# Nanobody design against an Actinomycetes alpha/beta hydrolase

The target is an alpha/beta hydrolase family protein from Actinomycetes.

Target sequence: MLVGHSTGGYAVTAATACGLVEPAALCIVDGIVLDDRNASIAEHADVRTTEAADRLRTMFRYGWKADDDQMHAYVEQCVREAGGDWLNAGARPGLVEEVTRRSFMRCGHWWVRRPAIEEVATVTAVEPDAEVFPAVDVYARVTCPMTIVLAEDGFYASRRDEVRAVVDAVPGRRLIDISSNHNVPMTRPADLAAIILNLVRDRAATSTRNVD

Starting nanobody: QVQLQESGGGLVQAGGSLRLSCAASGGSISRYALAWFRQAPGKAREFAAGIIGGGSFADYEDSVKGRFTISRDNAKNTMYLQMNSLKPEDTAVYYCAARRIRGFFPMLFFFLMTYWGKGTQVTVSS

This is the structural model for those sequences.
Amino acid sequence: MLVGHSTGGYAVTAATACGLVEPAALCIVDGIVLDDRNASIAEHADVRTTEAADRLRTMFRYGWKADDDQMHAYVEQCVREAGGDWLNAGARPGLVEEVTRRSFMRCGHWWVRRPAIEEVATVTAVEPDAEVFPAVDVYARVTCPMTIVLAEDGFYASRRDEVRAVVDAVPGRRLIDISSNHNVPMTRPADLAAIILNLVRDRAATSTRNVD
Amino acid sequence: QVQLQESGGGLVQAGGSLRLSCAASGGSISRYALAWFRQAPGKAREFAAGIIGGGSFADYEDSVKGRFTISRDNAKNTMYLQMNSLKPEDTAVYYCAARRIRGFFPMLFFFLMTYWGKGTQVTVSS
């Protein structure tokens, strides 16, 4: 089973849709593409530019190279400011520090913040006529069981009917609402873990019965 | 297509406050990531504040953090920027901007804006 949150939700969907992986199931946590292909193509062109890449580096510190002091100072700042930050307000104790530290990879003498901008550019380099494209038609290519976990105060809260349409299009797809902001893994980690464990148990029980 | 109109700009003394409004038409702002950008004379346009989702997520440029508050009222189809403790350096044309919310790179929406207002002048005298 593959689980993806936010942009990672599209990443696991795309990998499955293009046949790169064949998971037993998908669990998509507040990371859905809902626009039709024409609308998505019209707005996707902006993400392909060098200017977009430069803004990603500046705004999100993607690929930022930090020494030890800079990395520690940044982590401390993120923890200090978490209460005023929508994504991290209500996050479980210690998770903001842990996740911020994990966003850095050790590279020689440097800490490099993930993702690298080149990795982001690879995702944005998708051609408009590709069979797998960040649009709602991607779900027609997903044949495995899929559960969408929708954050009730998240990025898609106002578009729940469209999410339901994706779920209702294929028998056995599920929609689970969770009382959380977009950052479900940080604000409802126990509830999310319970959802994932139940999906794994349901899949294992079904596979055992079918083998008989 | 959404259309955006700013209001609330003007002249204010340093240390004062202003509230900018961005009224939207032709689409519900609930489906959009919204932001304020500003352009000081002779400078590039820069991100000031952004808001996403049902109005809960907000992010700010470091120089305005703690002084500016972005908000939205989906029922009035309007976004706001409350600007407190204004400094002469805040003098700029302020633009509201919008981009359709998508699952692909939701955090990128603030700087890859598709729809722009015409701008409103804010002048902070010393």

Every structure and every effect on binding described here is a computed prediction, not a measurement.

## CDR2 and its neighbouring loops

What does G55→S do in the binder's CDR2? The mutant scores above the starting design and becomes the running best. Glycine has no stable partner, whereas serine rests against target G154. The backbones of binder S56 and R100 gain hydrogen bonds to target D153 and E43, respectively, while binder F111 leaves target F60. A small side chain may help settle this turn.

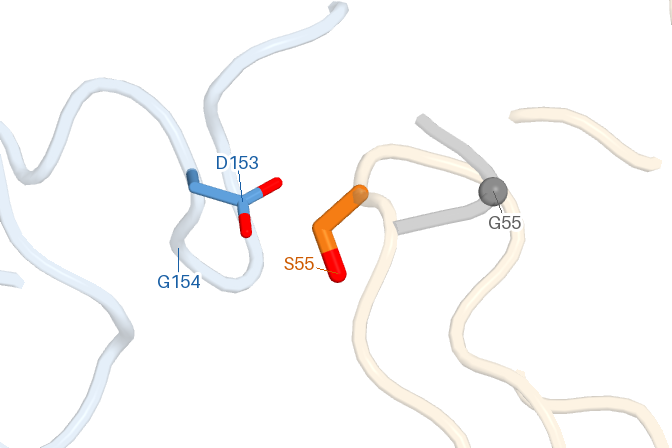
G55→S near target D153 and G154, with the old binder laid onto the new pose, the old side chain gray, the new one orange and target residues blue. Only one of the repeated predictions is pictured each time, with dashes for its possible hydrogen bonds; the discussion ignores those that don't recur across predictions.

How do F57→Y and A58→K fare together, further along CDR2? They come out ahead in the prediction, and both are kept. Tyrosine stays against target W86 but loses phenylalanine's contact with target F155, and binder R100 loses its new hydrogen bond. Position 58 has no lasting contact before or after. These changes do not explain the gain, and neither replacement can be credited alone.

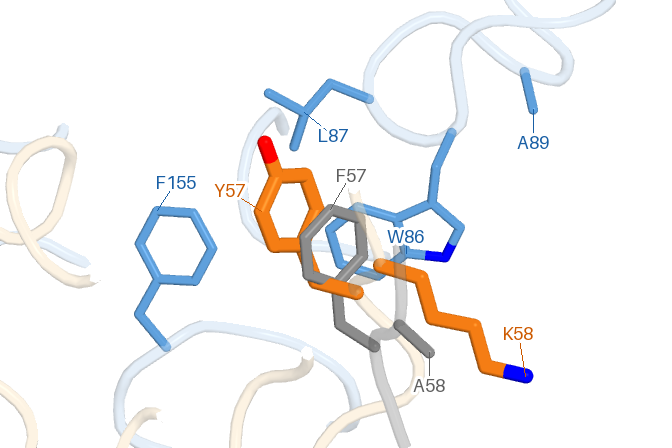
F57→Y and A58→K, with target W86, L87, A89 and F155.

What if all three loops change, with R31→E, Y57→I, R102→K and F104→N? This mutant scores far below the running best and is dropped. It cannot be placed reliably on the target, so only the old contacts offer clues. Binder R31 pairs with target E162, Y57 leans on target W86, R102 forms salt bridges with target E43 and D46, and F104 sits among target Y10, H44, V123 and P134. Polar asparagine may suit that largely hydrophobic pocket poorly, but any of the four replacements could contribute.

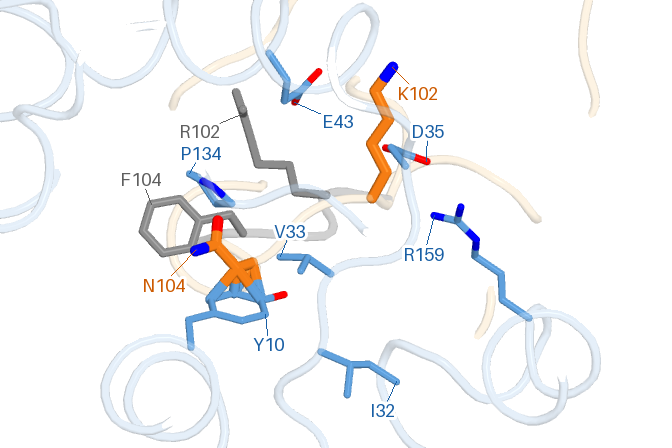
F104→N and R102→K, with target residues including Y10, D35, E43 and P134.

And a hydrophobic set, A33→V in CDR1 with I101→L, P106→I and F109→L in CDR3? The modelled interaction gets stronger, and all four carry forward. In the binder, position 33 still has no steady partner, L101 keeps a backbone hydrogen bond to target R159, and I106 takes over proline's contact with target F155. L109 leaves that ring and only grazes target E43.

Nearby, binder F104, F105 and M107 gain contacts with target T7, L56 and M59, respectively. Binder R100 loses both a salt bridge to target D35 and a like-charge approach to target R159. The loop may be seated better, though no single replacement can claim that.

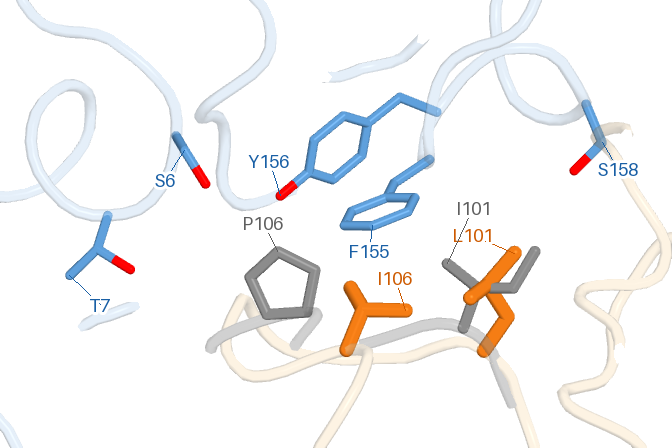
I101→L and P106→I, with target S6, T7, F155, Y156 and S158.

Does pairing S30→A in CDR1 with Y57→L in CDR2 make a difference? The prediction is about level, so the running best stands. Binder position 30 bonds to target S158 through its backbone, which alanine does too. Leucine retains tyrosine's contacts with target W86 and F155, though not L87, suggesting that an aromatic ring is optional here.

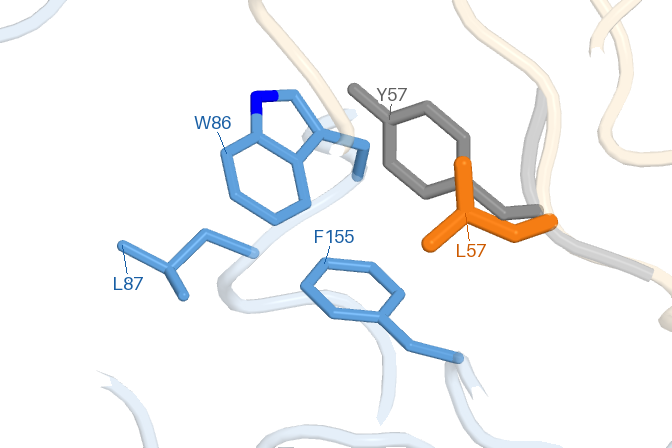
Y57→L beside target W86, L87 and F155.

## The tip of CDR3

What comes of F105→L at the binder's CDR3 tip? It scores about the same as the running best and is not kept. Phenylalanine lies against target L56, V120, V123 and T124, while leucine meets target T7 instead. Binder F104 picks up target T124 and binder I106 picks up target Y156, so neighbours may make up for the lost packing.

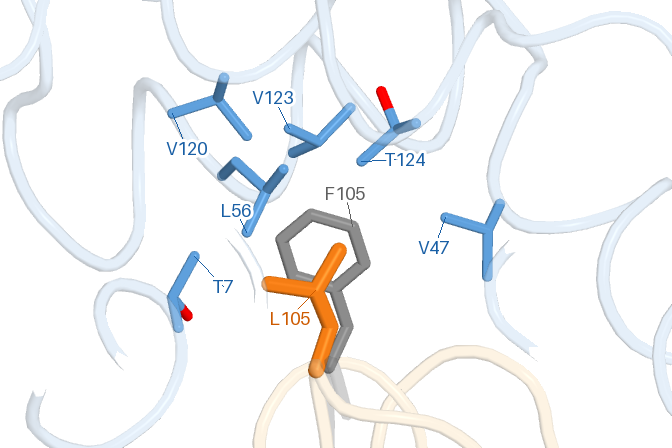
F105→L among target T7, V47, L56, V120, V123 and T124.

How about the same replacement next door, F104→L? This one comes out ahead in the prediction and becomes the running best. The ring touches target T7, Y10, V123 and P134; leucine keeps Y10 and reaches target V33, leaving T7 to binder F105. A smaller, branched hydrophobic side chain may fit this pocket more comfortably, even with fewer partners.

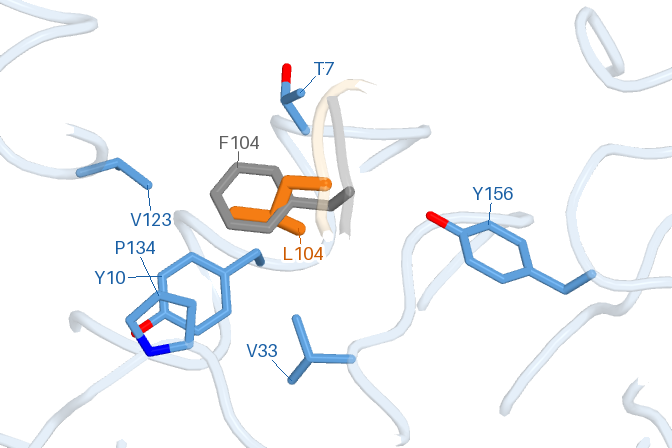
F104→L among target T7, Y10, V33, V123, P134 and Y156.

## The CDR2 turn and the first half of CDR3

What is the effect of I52→Y in CDR2? The modelled interaction gets weaker, so isoleucine stays. Both side chains rest on target F155, so the bulkier, more polar tyrosine gains no partner. Binder M107 also loses target M59, but that happens in level-scoring mutants too, leaving the cause unclear.

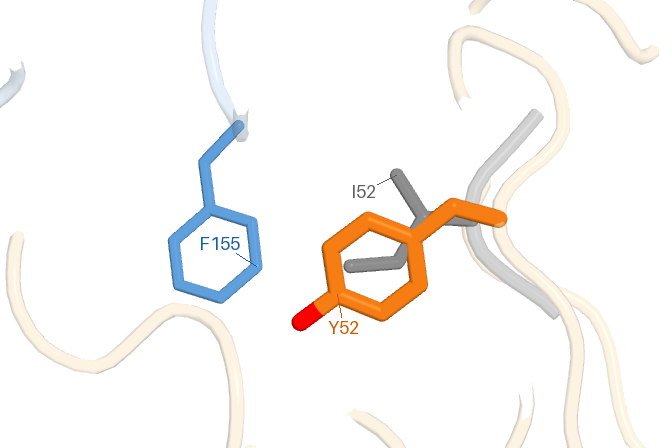
I52→Y beside target F155.

What happens when S55→G restores the original residue in CDR2? The mutant scores below the running best, and serine is retained. By now serine lies against target D153, whereas glycine only brushes D153 and G154. Binder S56 rearranges its hydrogen bonds to that aspartate, and binder L112 loses target D46. Serine is thus preferred in two backgrounds, plausibly because it makes the turn less flexible.

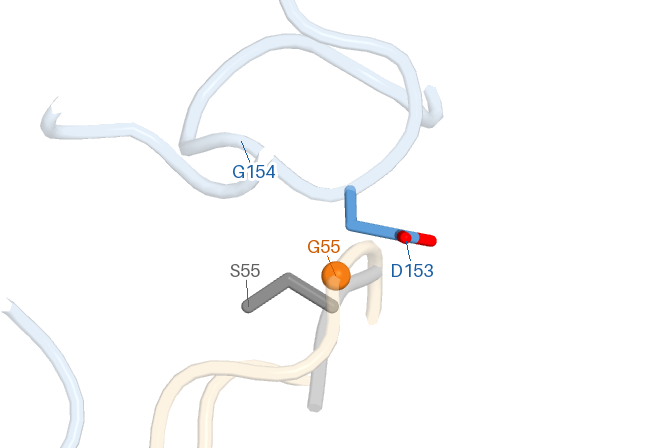
S55→G near target D153 and G154.

How does R99→N, near the start of CDR3, compare? It comes out roughly even in the prediction and is not adopted. Arginine forms salt bridges with target E43 and D46, while asparagine holds no consistent contact. Binder R102 moves its own salt bridge from target D35 to D46, which may compensate.

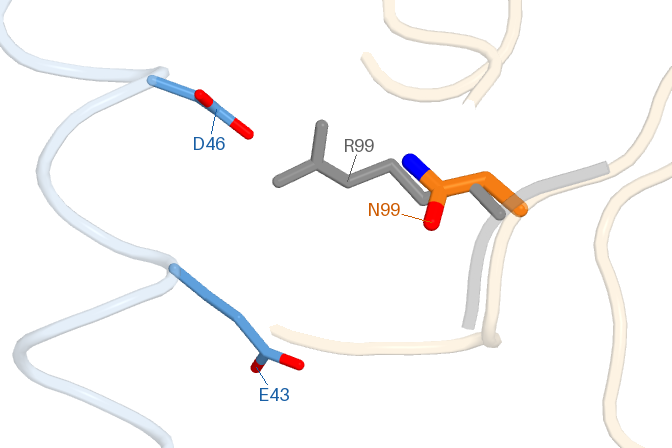
R99→N near target E43 and D46.

Back in the CDR2 turn, what does G54→T do? It falls behind in the prediction, and glycine remains. Glycine skims target G154, A157 and S158. Threonine presses on S158, and binder S30 loses its backbone hydrogen bond to that same residue. The branched side chain may crowd a close approach between the chains.

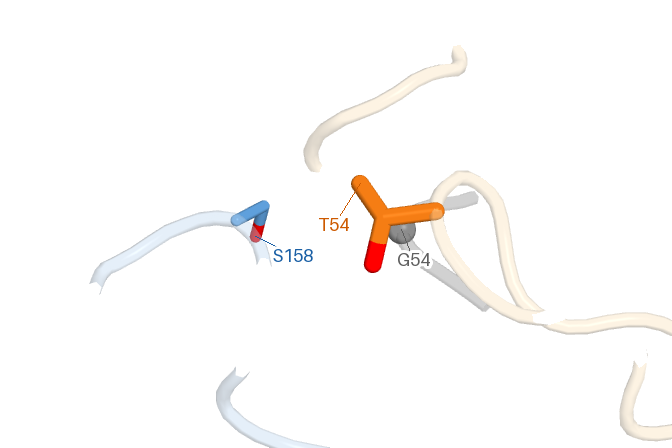
G54→T beside target S158.

And G103→F, at the glycine in CDR3? The modelled interaction gets much weaker, and the mutant is discarded. Glycine lightly touches target I32, D35 and Y156. Phenylalanine reaches target T7, Y10, V33 and P134, overlapping the site that binder L104 uses. Meanwhile binder S55 loses target D153, R102 loses its salt bridge to target D35, and M107 loses target M59. The ring seems to gain its contacts by disturbing the wider fit.

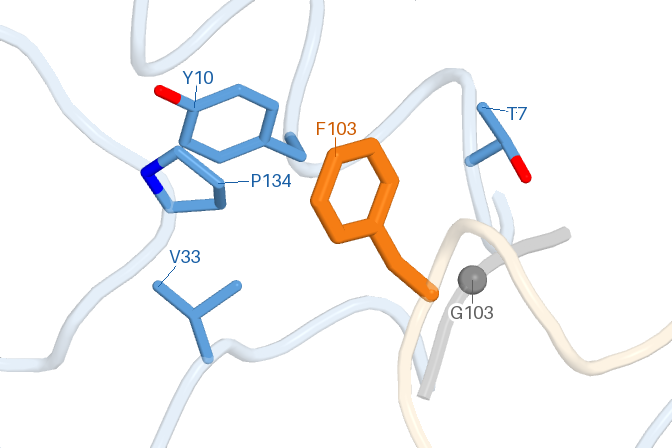
G103→F with target T7, Y10, V33 and P134, the old binder laid onto the new pose.

## Around the rim of the interface

What follows from combining S30→E, I52→V, S56→K and R99→Y across the three loops? The mutant scores far below the running best, and none of these is kept. No trustworthy pose emerges. In the running best, S30 bonds to target S158, I52 rests on target F155, S56 hydrogen-bonds to target W86 and D153, and R99 pairs with target E43 and D46. New charges and bulk could upset several of these, so this mutant cannot single out a cause.

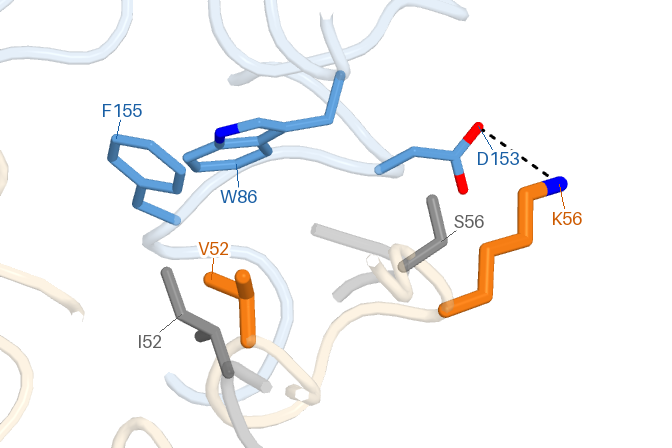
S56→K and I52→V, with target W86, D153 and F155.

Does F111→W, late in CDR3, change anything? The modelled interaction is essentially unchanged, so phenylalanine stays. Either ring lies against target R55 and M59, and the larger one finds no additional partner.

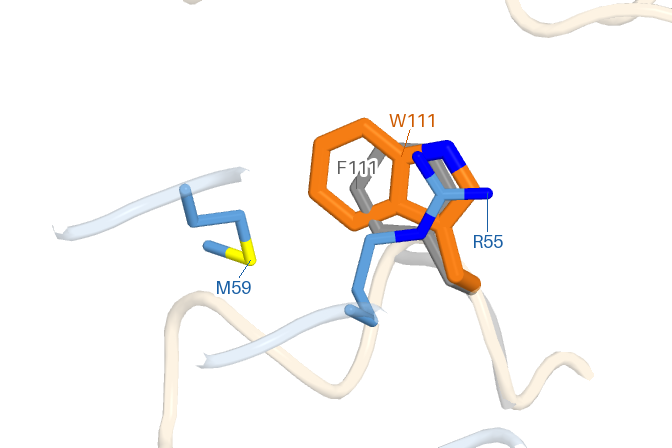
F111→W beside target R55 and M59.

Where does R31→Y in CDR1 land? It scores on a par with the running best and is set aside. Arginine forms a salt bridge with target E162 but sits near the positive charge of target R159. Tyrosine gives up both and settles against target S158 and R159, so gains and losses may cancel.

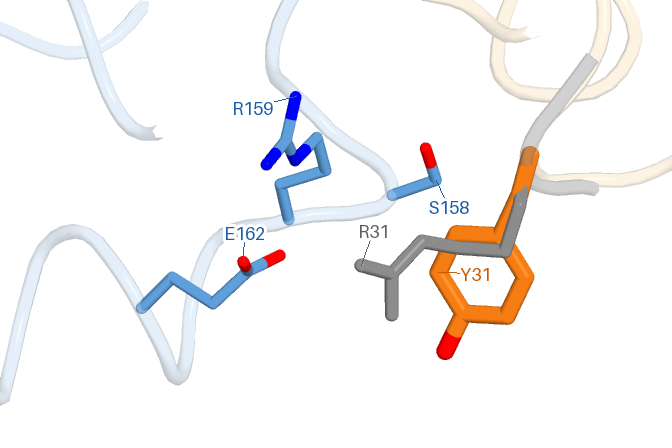
R31→Y with target S158, R159 and E162.

What does R99→Y in CDR3 do on its own? It comes out far behind in the prediction, and arginine stays. The mutant has no dependable pose to compare with arginine's salt bridges to target E43 and D46. Since asparagine gives those up at little cost, tyrosine's rigid bulk is a likelier problem than the lost charge. This replacement could also account for the earlier combination that contains it, without clearing the other three.

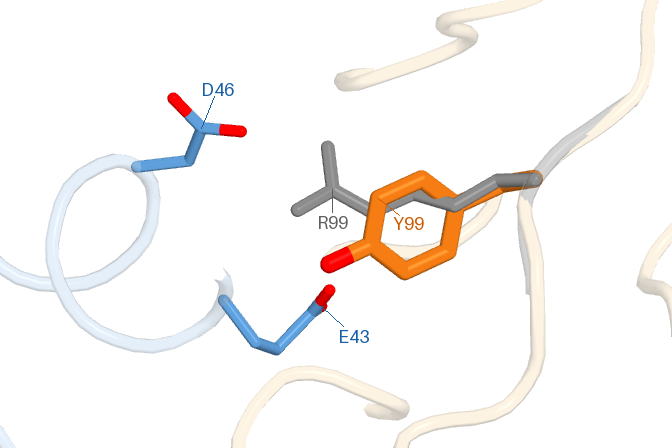
R99→Y near target E43 and D46, the mutant laid onto the earlier design's pose.

## The whole interface

The overall best is the design reached with F104→L, which also carries A33→V, G55→S, F57→Y, A58→K, I101→L, P106→I and F109→L. It scores far above the start, and its interface is predicted with confidence.

Final nanobody: QVQLQESGGGLVQAGGSLRLSCAASGGSISRYVLAWFRQAPGKAREFAAGIIGGSSYKDYEDSVKGRFTISRDNAKNTMYLQMNSLKPEDTAVYYCAARRLRGLFIMLLFFLMTYWGKGTQVTVSS

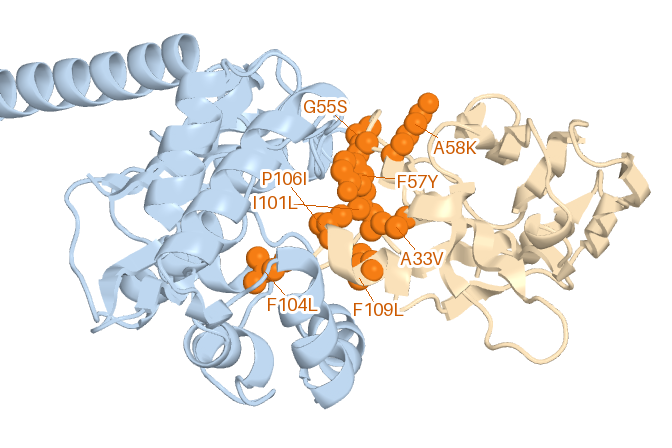
The final complex, with the target pale blue, the binder pale orange and side chains that differ from the start as orange spheres.

The predictions favor a hydrophobic CDR3 at the centre of the interface. Binder L104 meets target Y10 and V33, F105 spans a patch including target L56, V120 and V123, and I106 and M107 share target F155. Binder L108 and F111 cover the target helix around R55. Leucine is preferred over phenylalanine at 104, while leucine at 105 and tryptophan at 111 are merely tolerated.

In CDR2, they favor serine at 55 beside target D153, with S56 supplying hydrogen bonds, and isoleucine over tyrosine at 52. Tyrosine or leucine at 57 can cover target W86. The binder's arginines at 31, 99 and 102 face target acids, although tyrosine at 31 or asparagine at 99 does about as well. The predictions argue against threonine at 54 and, most strongly, against phenylalanine at 103 or tyrosine at 99, so glycine remains the favored choice at binder positions 54 and 103.